# Side-chain changes in a minibinder against a PQQ-binding-like beta-propeller protein

The starting design is an 87-residue minibinder that lays one strand alongside a strand of its target and rests two helices on the neighboring surface. The target is a PQQ-binding-like beta-propeller repeat protein from Anaerolineae, possibly just one domain of it.

Target: MELASGKTIWQAQAKRNVTSSPTLAHEIVYVGSHDATVYALDATSGYVIWRFRARRPIVSSPTVHETVVFIGSADGNLYALDTDSGRQLWTYETKGQITCSPAVSHDAVYVGSTDGTLYCLSLRRGELRWRFDTDGRFIASPVITDDMVYIGSTNRTLYALPA

Starting binder: QAFPQELAKKFDLRITVVAARLSPRQLERVRAVVAELLKVLERVKDDEEVVRVMQRFLRAYAKGELLRDPEGRRAFLRENGIPESEQ

Here is the predicted structure of the unmutated complex.
Amino acid sequence: MELASGKTIWQAQAKRNVTSSPTLAHEIVYVGSHDATVYALDATSGYVIWRFRARRPIVSSPTVHETVVFIGSADGNLYALDTDSGRQLWTYETKGQITCSPAVSHDAVYVGSTDGTLYCLSLRRGELRWRFDTDGRFIASPVITDDMVYIGSTNRTLYALPA
Amino acid sequence: QAFPQELAKKFDLRITVVAARLSPRQLERVRAVVAELLKVLERVKDDEEVVRVMQRFLRAYAKGELLRDPEGRRAFLRENGIPESEQ
Repeated sequence: MELASGKTIWQAQAKRNVTSSPTLAHEIVYVGSHDATVYALDATSGYVIWRFRARRPIVSSPTVHETVVFIGSADGNLYALDTDSGRQLWTYETKGQITCSPAVSHDAVYVGSTDGTLYCLSLRRGELRWRFDTDGRFIASPVITDDMVYIGSTNRTLYALPA
Repeated sequence: QAFPQELAKKFDLRITVVAARLSPRQLERVRAVVAELLKVLERVKDDEEVVRVMQRFLRAYAKGELLRDPEGRRAFLRENGIPESEQ
């Protein structure tokens, strides 16, 4: 991707990939890249508002909640970034890769790691509330419904936990 | 802070279902969701595909797109390219 340079290729991609969340009053598009960078783009102009560099690729969609965007990286970290500036608010390190999108419910964020653990972290500070260790790998995004979090694992197990 | 491993309620199912620290009402919901999910999974042969199908099913359920009836299940199978009859 060549968004950092403002080259023509980015403009074509932005138009095809812009599905702004209606909940974003500022019309900002957040996209993770295999170049390990998260881009925040003005949805109207395609101008890059900010960039954030992780250590390894961003292979899943960002999750936006209010003024925070959550980014999982193949470097094993979950990053909480300010939606407007890209400043890192907090980070949480897992022992595997994060290849799925985080889910938010109430005041918690849920993320599965290929280390086999589902993490429940506080929304504001990224503090561990609980973790659920399994012998599989999480490669699918958590699904929140009925005040529960559901997540399937490669060990042919469906987990249902309180949200 | 560590969330202790809860004793899993394991069913004699094609997949293992682990539910932890849920109320009786939540457990009834899990049972209902799993009953429909298992009918979909009867058509899925590949273990890696099982994980993807579970995620898609649960997302559709969460959005209210699936009814707890055979027609909703058939629509889901069609939309995901899963055979409706056994081979």

All structures and outcomes here are computer predictions, and nothing has been measured in a lab.

Below, residues numbered above 100 are the target's and the rest are the binder's. T16, V18 and A20 make backbone hydrogen bonds with R156, L158 and A160. L22 and V30, from the following loop and first helix, cover M148. On the second helix, Q55 hydrogen-bonds to the S141 backbone and L58 lies against V143 and Y150. Each mutant is compared with the baseline, the best design so far.

## Mutant 1

With F to E at position 3, T to Y at position 16 and V to T at position 51, predicted affinity falls. F3 rests on W130 and F132 in the baseline, an aromatic patch that glutamate leaves. Y16 reaches F132 and Y159, and its backbone bonds move from R156 and L158 to L158 and A160. The binder shifts, D47 loses its salt bridge to R156, and position 51 loses its light contacts. Any of the three changes could be responsible.

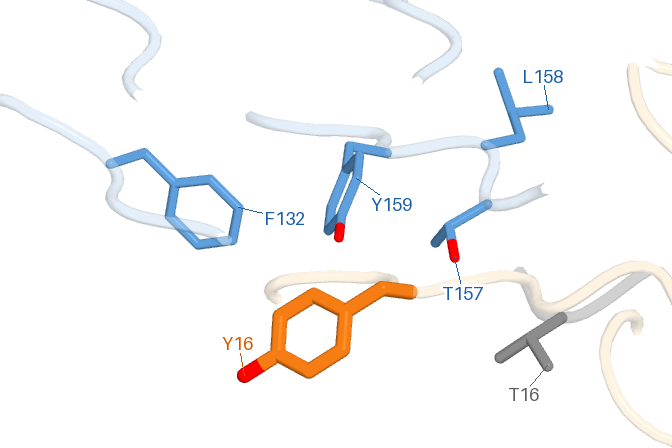
T to Y at position 16 near F132, T157 and Y159, with the old binder overlaid on the new pose, the old side chain gray, the new one orange and target residues blue. Here and below, any dashes link polar atoms that lie close in one sampled model; some don't hold up in repeat predictions, and the text doesn't count them.

## Mutant 2

Combining Q to V at position 5 with T to W at position 16 is predicted to destabilize the complex greatly. Position 5 has no lasting target contact either way. Tryptophan spreads over F132, T157 and Y159, and its backbone again pairs with L158 and A160. A bulky ring here probably pulls the strand out of register.

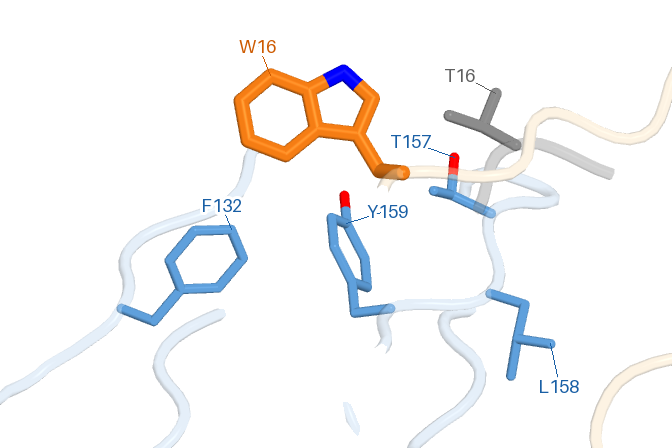
T to W at position 16, overlaid on the new pose beside F132, T157 and Y159.

## Mutant 3

V to G at position 18, A to F at position 19 and A to G at position 20 are together expected to reduce affinity sharply. F19 finds W130, F132 and L161, but G18 gives up valine's packing on F132, T157 and Y159 and its backbone bond to L158. G20 lets go of A160. Glycine is flexible and a poor strand former, so two so close together plausibly loosen the pairing.

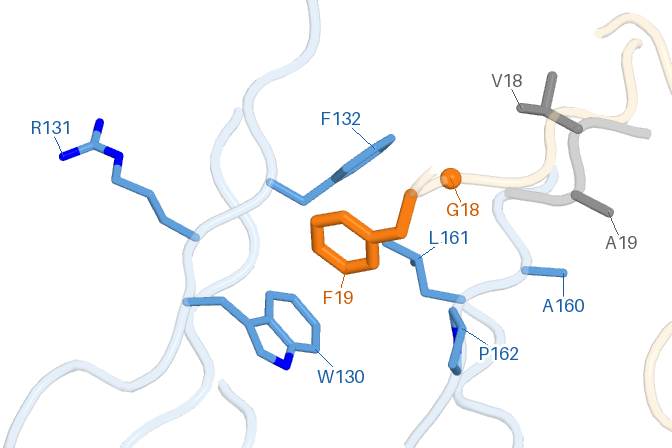
V to G at position 18 and A to F at position 19, overlaid on the new pose near W130, F132 and A160.

## Mutant 4

V to I at position 33 is predicted to stabilize the complex. From the first helix, valine only grazes Y150, while isoleucine packs against it. The extra carbon seems to fill a small gap beside the aromatic ring. This mutant becomes the baseline.

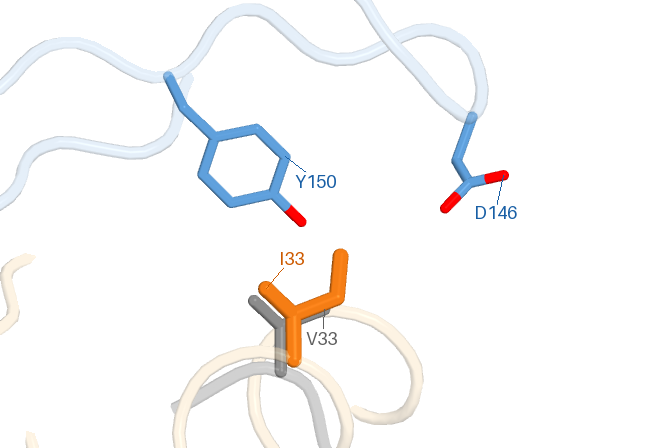
V to I at position 33, with D146 and Y150.

## Mutant 5

Predicted affinity falls with Q to L at position 55. Leucine touches A140 and G152 but cannot replace glutamine's hydrogen bond to the S141 backbone. Nearby, R59 loses its own bond to S141, and both L58 and R59 leave V143. Glutamine's amide may help seat this helix.

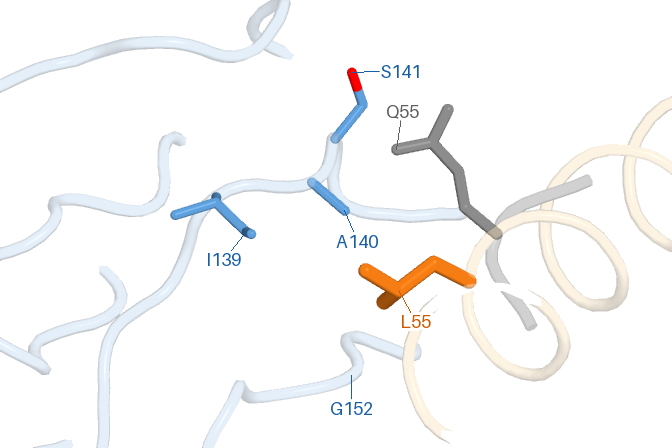
Q to L at position 55, with I139, A140, S141 and G152.

## Mutant 6

Changing I to V at position 15 and A to G at position 20 is expected to reduce affinity. Position 15 only brushes the target, before and after. G20 loses alanine's contact with F132 and its backbone bond to A160, while T16 unpairs from R156. As in mutant 3, glycine may be fraying the strand.

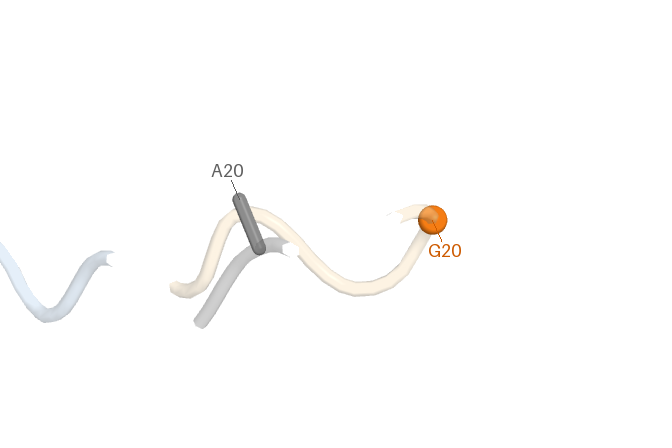
A to G at position 20, overlaid on the new pose, with no target residue close enough to draw.

## Mutant 7

R to D at position 14 plus T to L at position 16 makes predicted affinity fall steeply. Removing a positive charge near R156 sounds helpful, and D14 does make a backbone hydrogen bond to T157. However, L16 reaches toward Y159 and unpairs from R156, while the bonds from V18 to L158 and A20 to A160 disappear. Disrupted pairing probably outweighs any relief of charge repulsion.

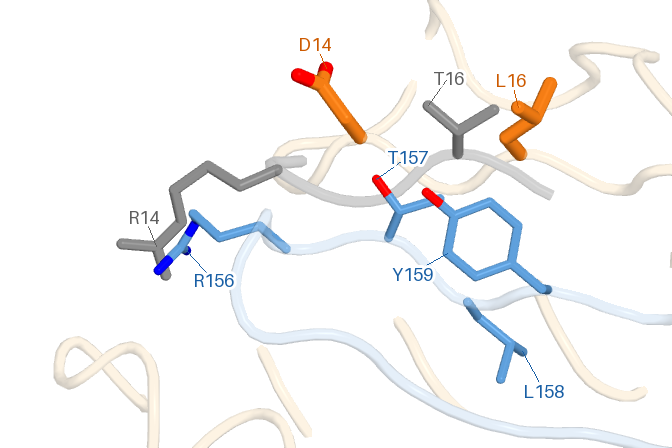
R to D at position 14 and T to L at position 16, overlaid on the new pose along R156 to Y159.

## Mutant 8

R to G at position 21 and K to E at position 45, both in loops, are expected to enhance affinity. G21 keeps little of arginine's contact with P162, but F3 now packs there. E45 comes just within reach of R156, whereas lysine has no stable contact, and D47 and E48 settle against R156 and I139. More negative charge near R156 may help, though the two changes cannot be separated. Both enter the baseline.

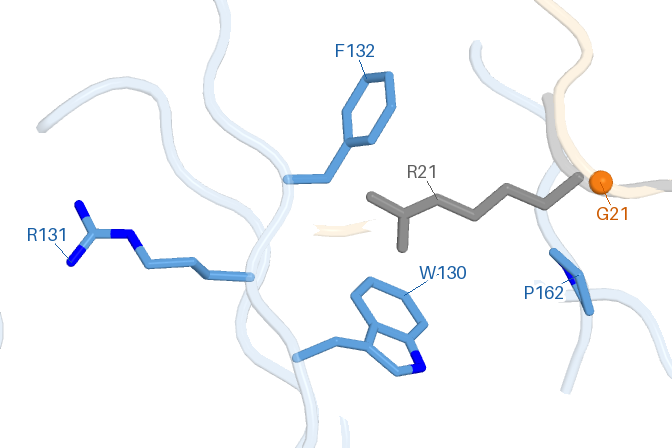
R to G at position 21, with W130, F132 and P162.

## Mutant 9

Predicted affinity holds about steady with A to D at position 20, V to I at position 50 and S to R at position 85. Unlike glycine, D20 preserves the backbone bond to A160, suggesting that the backbone matters most here. Position 50 still just skims R156, and position 85 has no regular contact. The baseline stays.

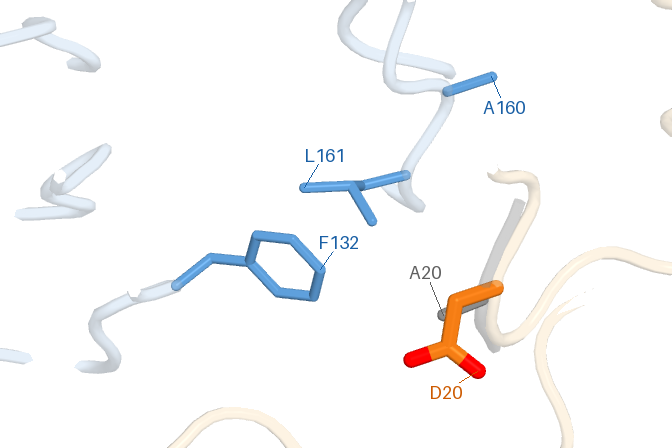
A to D at position 20, with F132, A160 and L161.

## Mutant 10

E to A at position 71 is predicted to leave the complex about as stable. Neither residue engages the target from this spot on the third helix, so there is little to gain or lose. The change is not kept.

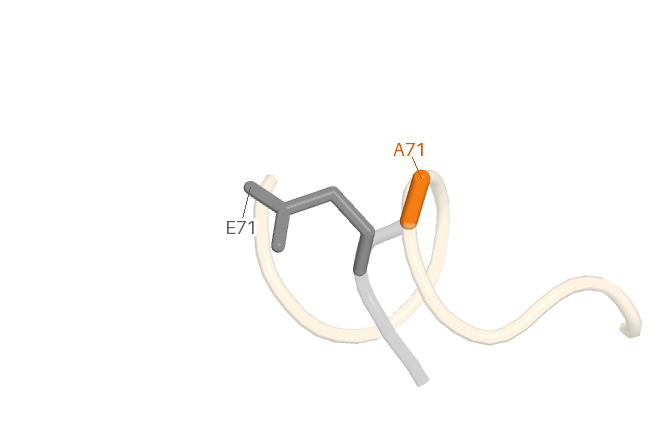
E to A at position 71, with no target residue near enough to show.

## Mutant 11

The pair V to I at position 30 and Q to K at position 55 is predicted to destabilize the complex. I30 covers the same M148, Y150 and A160 as valine. K55 retains A140 but loses S141, hydrogen bond included. That echoes mutant 5, although crowding at position 30 remains possible.

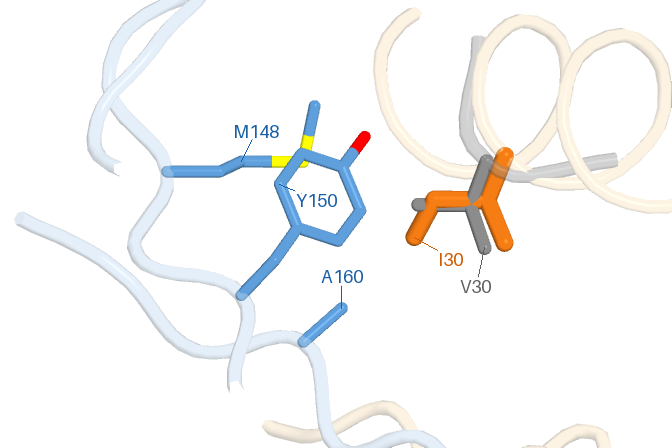
V to I at position 30, with M148, Y150 and A160.

## Mutant 12

With I to S at position 15 and L to E at position 37, predicted affinity falls drastically. The model cannot place this binder reliably, so there are no new contacts to interpret. I15 and L37 make only glancing contact with R156 and L158, respectively. These hydrophobic residues may support the binder's own fold, which polar replacements could upset.

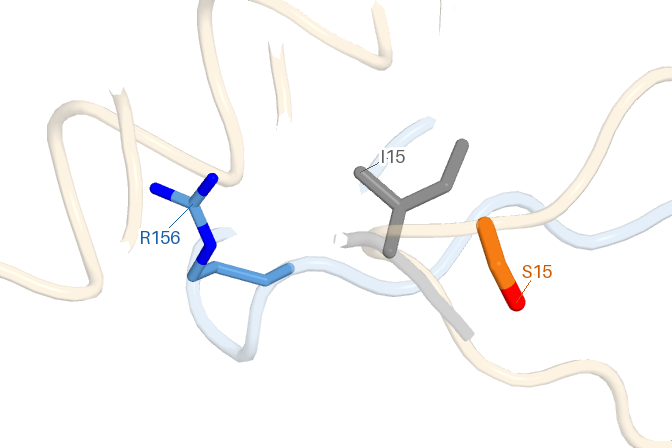
I to S at position 15 near R156, with the mutant laid onto the earlier design's pose.

## Mutant 13

Q to Y at position 1 is expected to make little difference to affinity. In the baseline, glutamine lightly touches R129, W130 and R131, and tyrosine finds no lasting partner. The chain end is probably too mobile to contribute much, and the baseline stands.

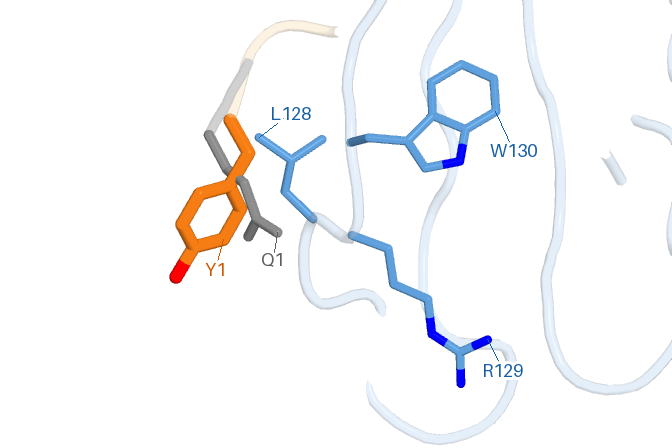
Q to Y at position 1, with L128, R129 and W130.

## Mutant 14

Predicted affinity falls when I to R at position 33 is joined by V to L at position 50. R33 stays on Y150 and adds a salt bridge to D146, while L50 packs more fully on R156 than valine. Yet Q55 loses its bond to the S141 backbone and F3 leaves P162. The added contacts may come at the expense of the fit elsewhere.

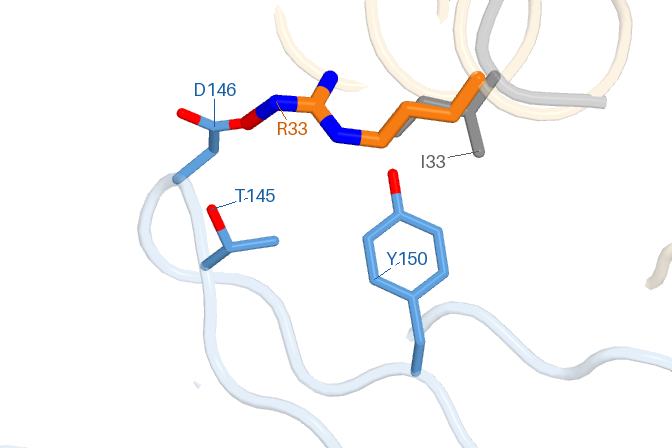
I to R at position 33, with T145, D146 and Y150.

## Mutant 15

Together, T to I at position 16, L to A at position 22 and Q to E at position 55 are expected to reduce affinity. I16 pairs with L158 and A160, the same slip seen with the aromatic residues. A22 is too short to reproduce leucine's packing on M148, A160, L161 and P162. E55 keeps the bond to the S141 backbone and adds another to that serine, so the first two changes are the likelier causes.

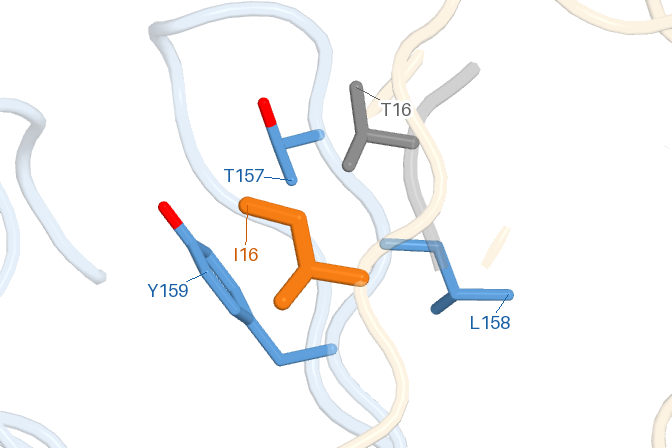
T to I at position 16, overlaid on the new pose beside T157, L158 and Y159.

## Mutant 16

Predicted affinity rises with D to P at position 12, I to V at position 15 and V to A at position 51. Position 12 still has no steady target contact, and position 15 remains marginal. V51 sits against A140, G152, S153 and T154, whereas alanine packs only on S153. Meanwhile M54 gains T157, L58 gains L158, and L13 makes a backbone hydrogen bond to R156. Alanine may let the helix settle, or proline may stiffen the lead-in to the pairing strand. All three carry forward into the baseline.

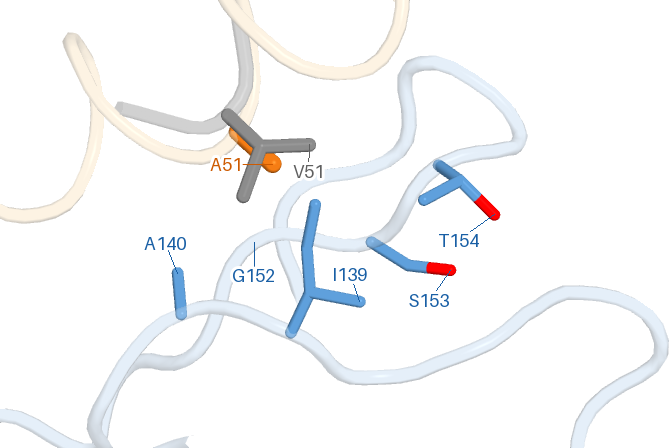
V to A at position 51, with A140, G152, S153 and T154.

## Mutant 17

A to F at position 19, Q to K at position 26 and R to K at position 29 are predicted to destabilize the complex. F19 only grazes A160, as alanine does, and K29 preserves the salt bridge to D146. K26 stays on M148 but lacks glutamine's hydrogen bond to the D147 backbone. That is the clearest loss, though it need not be the cause.

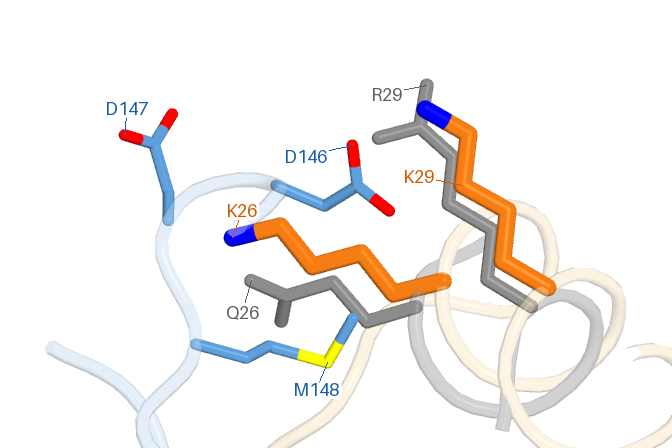
Q to K at position 26 and R to K at position 29, with D146, D147 and M148.

## Mutant 18

On its own, T to I at position 16 is expected to reduce affinity. Isoleucine keeps threonine's backbone bonds to R156 and L158 and its packing on T157. L13 loses its bond to R156 and R59 gains one to S141, so the contacts offer no clear explanation. Threonine's small size or hydroxyl may suit this site even when the register holds.

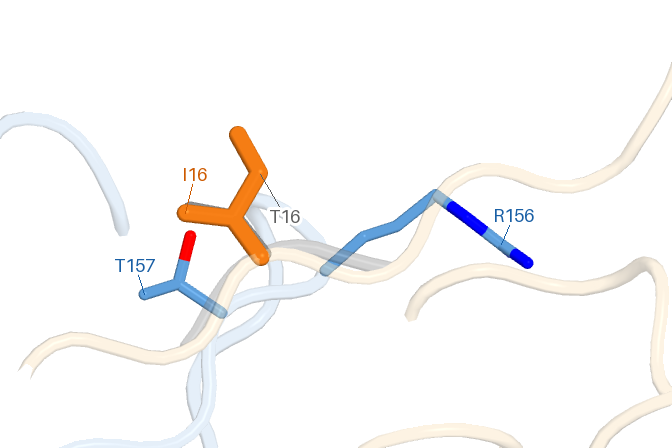
T to I at position 16, with R156 and T157.

## The best design and what the target wants

Mutant 16 is the best overall, with a confidently modelled interface and much higher predicted affinity than the start. It carries P12, V15, G21, I33, E45 and A51.

Final binder: QAFPQELAKKFPLRVTVVAAGLSPRQLERVRAIVAELLKVLERVEDDEEVARVMQRFLRAYAKGELLRDPEGRRAFLRENGIPESEQ

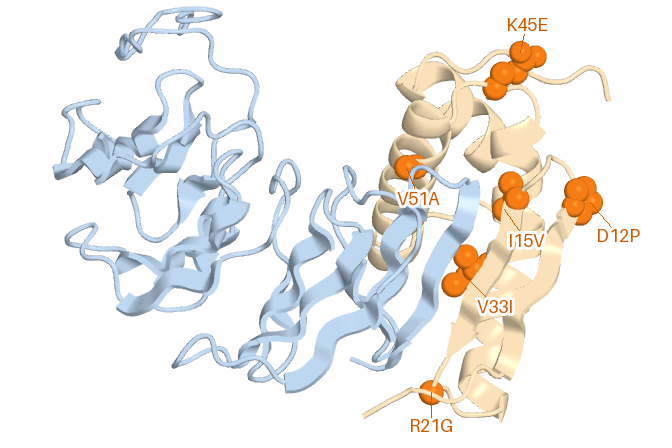
The final complex, with the target pale blue, the binder pale orange and side chains that differ from the start as orange spheres.

The predictions favor a strand paired in register with R156, L158 and A160, with threonine at position 16, valine at position 18 and no glycine at position 20. Every mutant with a larger hydrophobic residue at position 16 fares worse.

They also favor hydrophobic cover from L22, V30, I33 and L58 around M148 and Y150, and from F3 on W130 and F132. Of these, only I33 is shown to help in isolation. Around that core, the best models have Q55 bonded to the S141 backbone, Q26 to the D147 backbone and R29 to D146, with acidic residues facing R156 and R137. A small residue at position 51 and glycine in the loop at position 21 belong to improved combinations, but neither is tested alone.

The changes to avoid, by these predictions, are bulk at position 16, glycines in the pairing strand, leucine or probably lysine at position 55, and polar replacements at positions 15 and 37 together.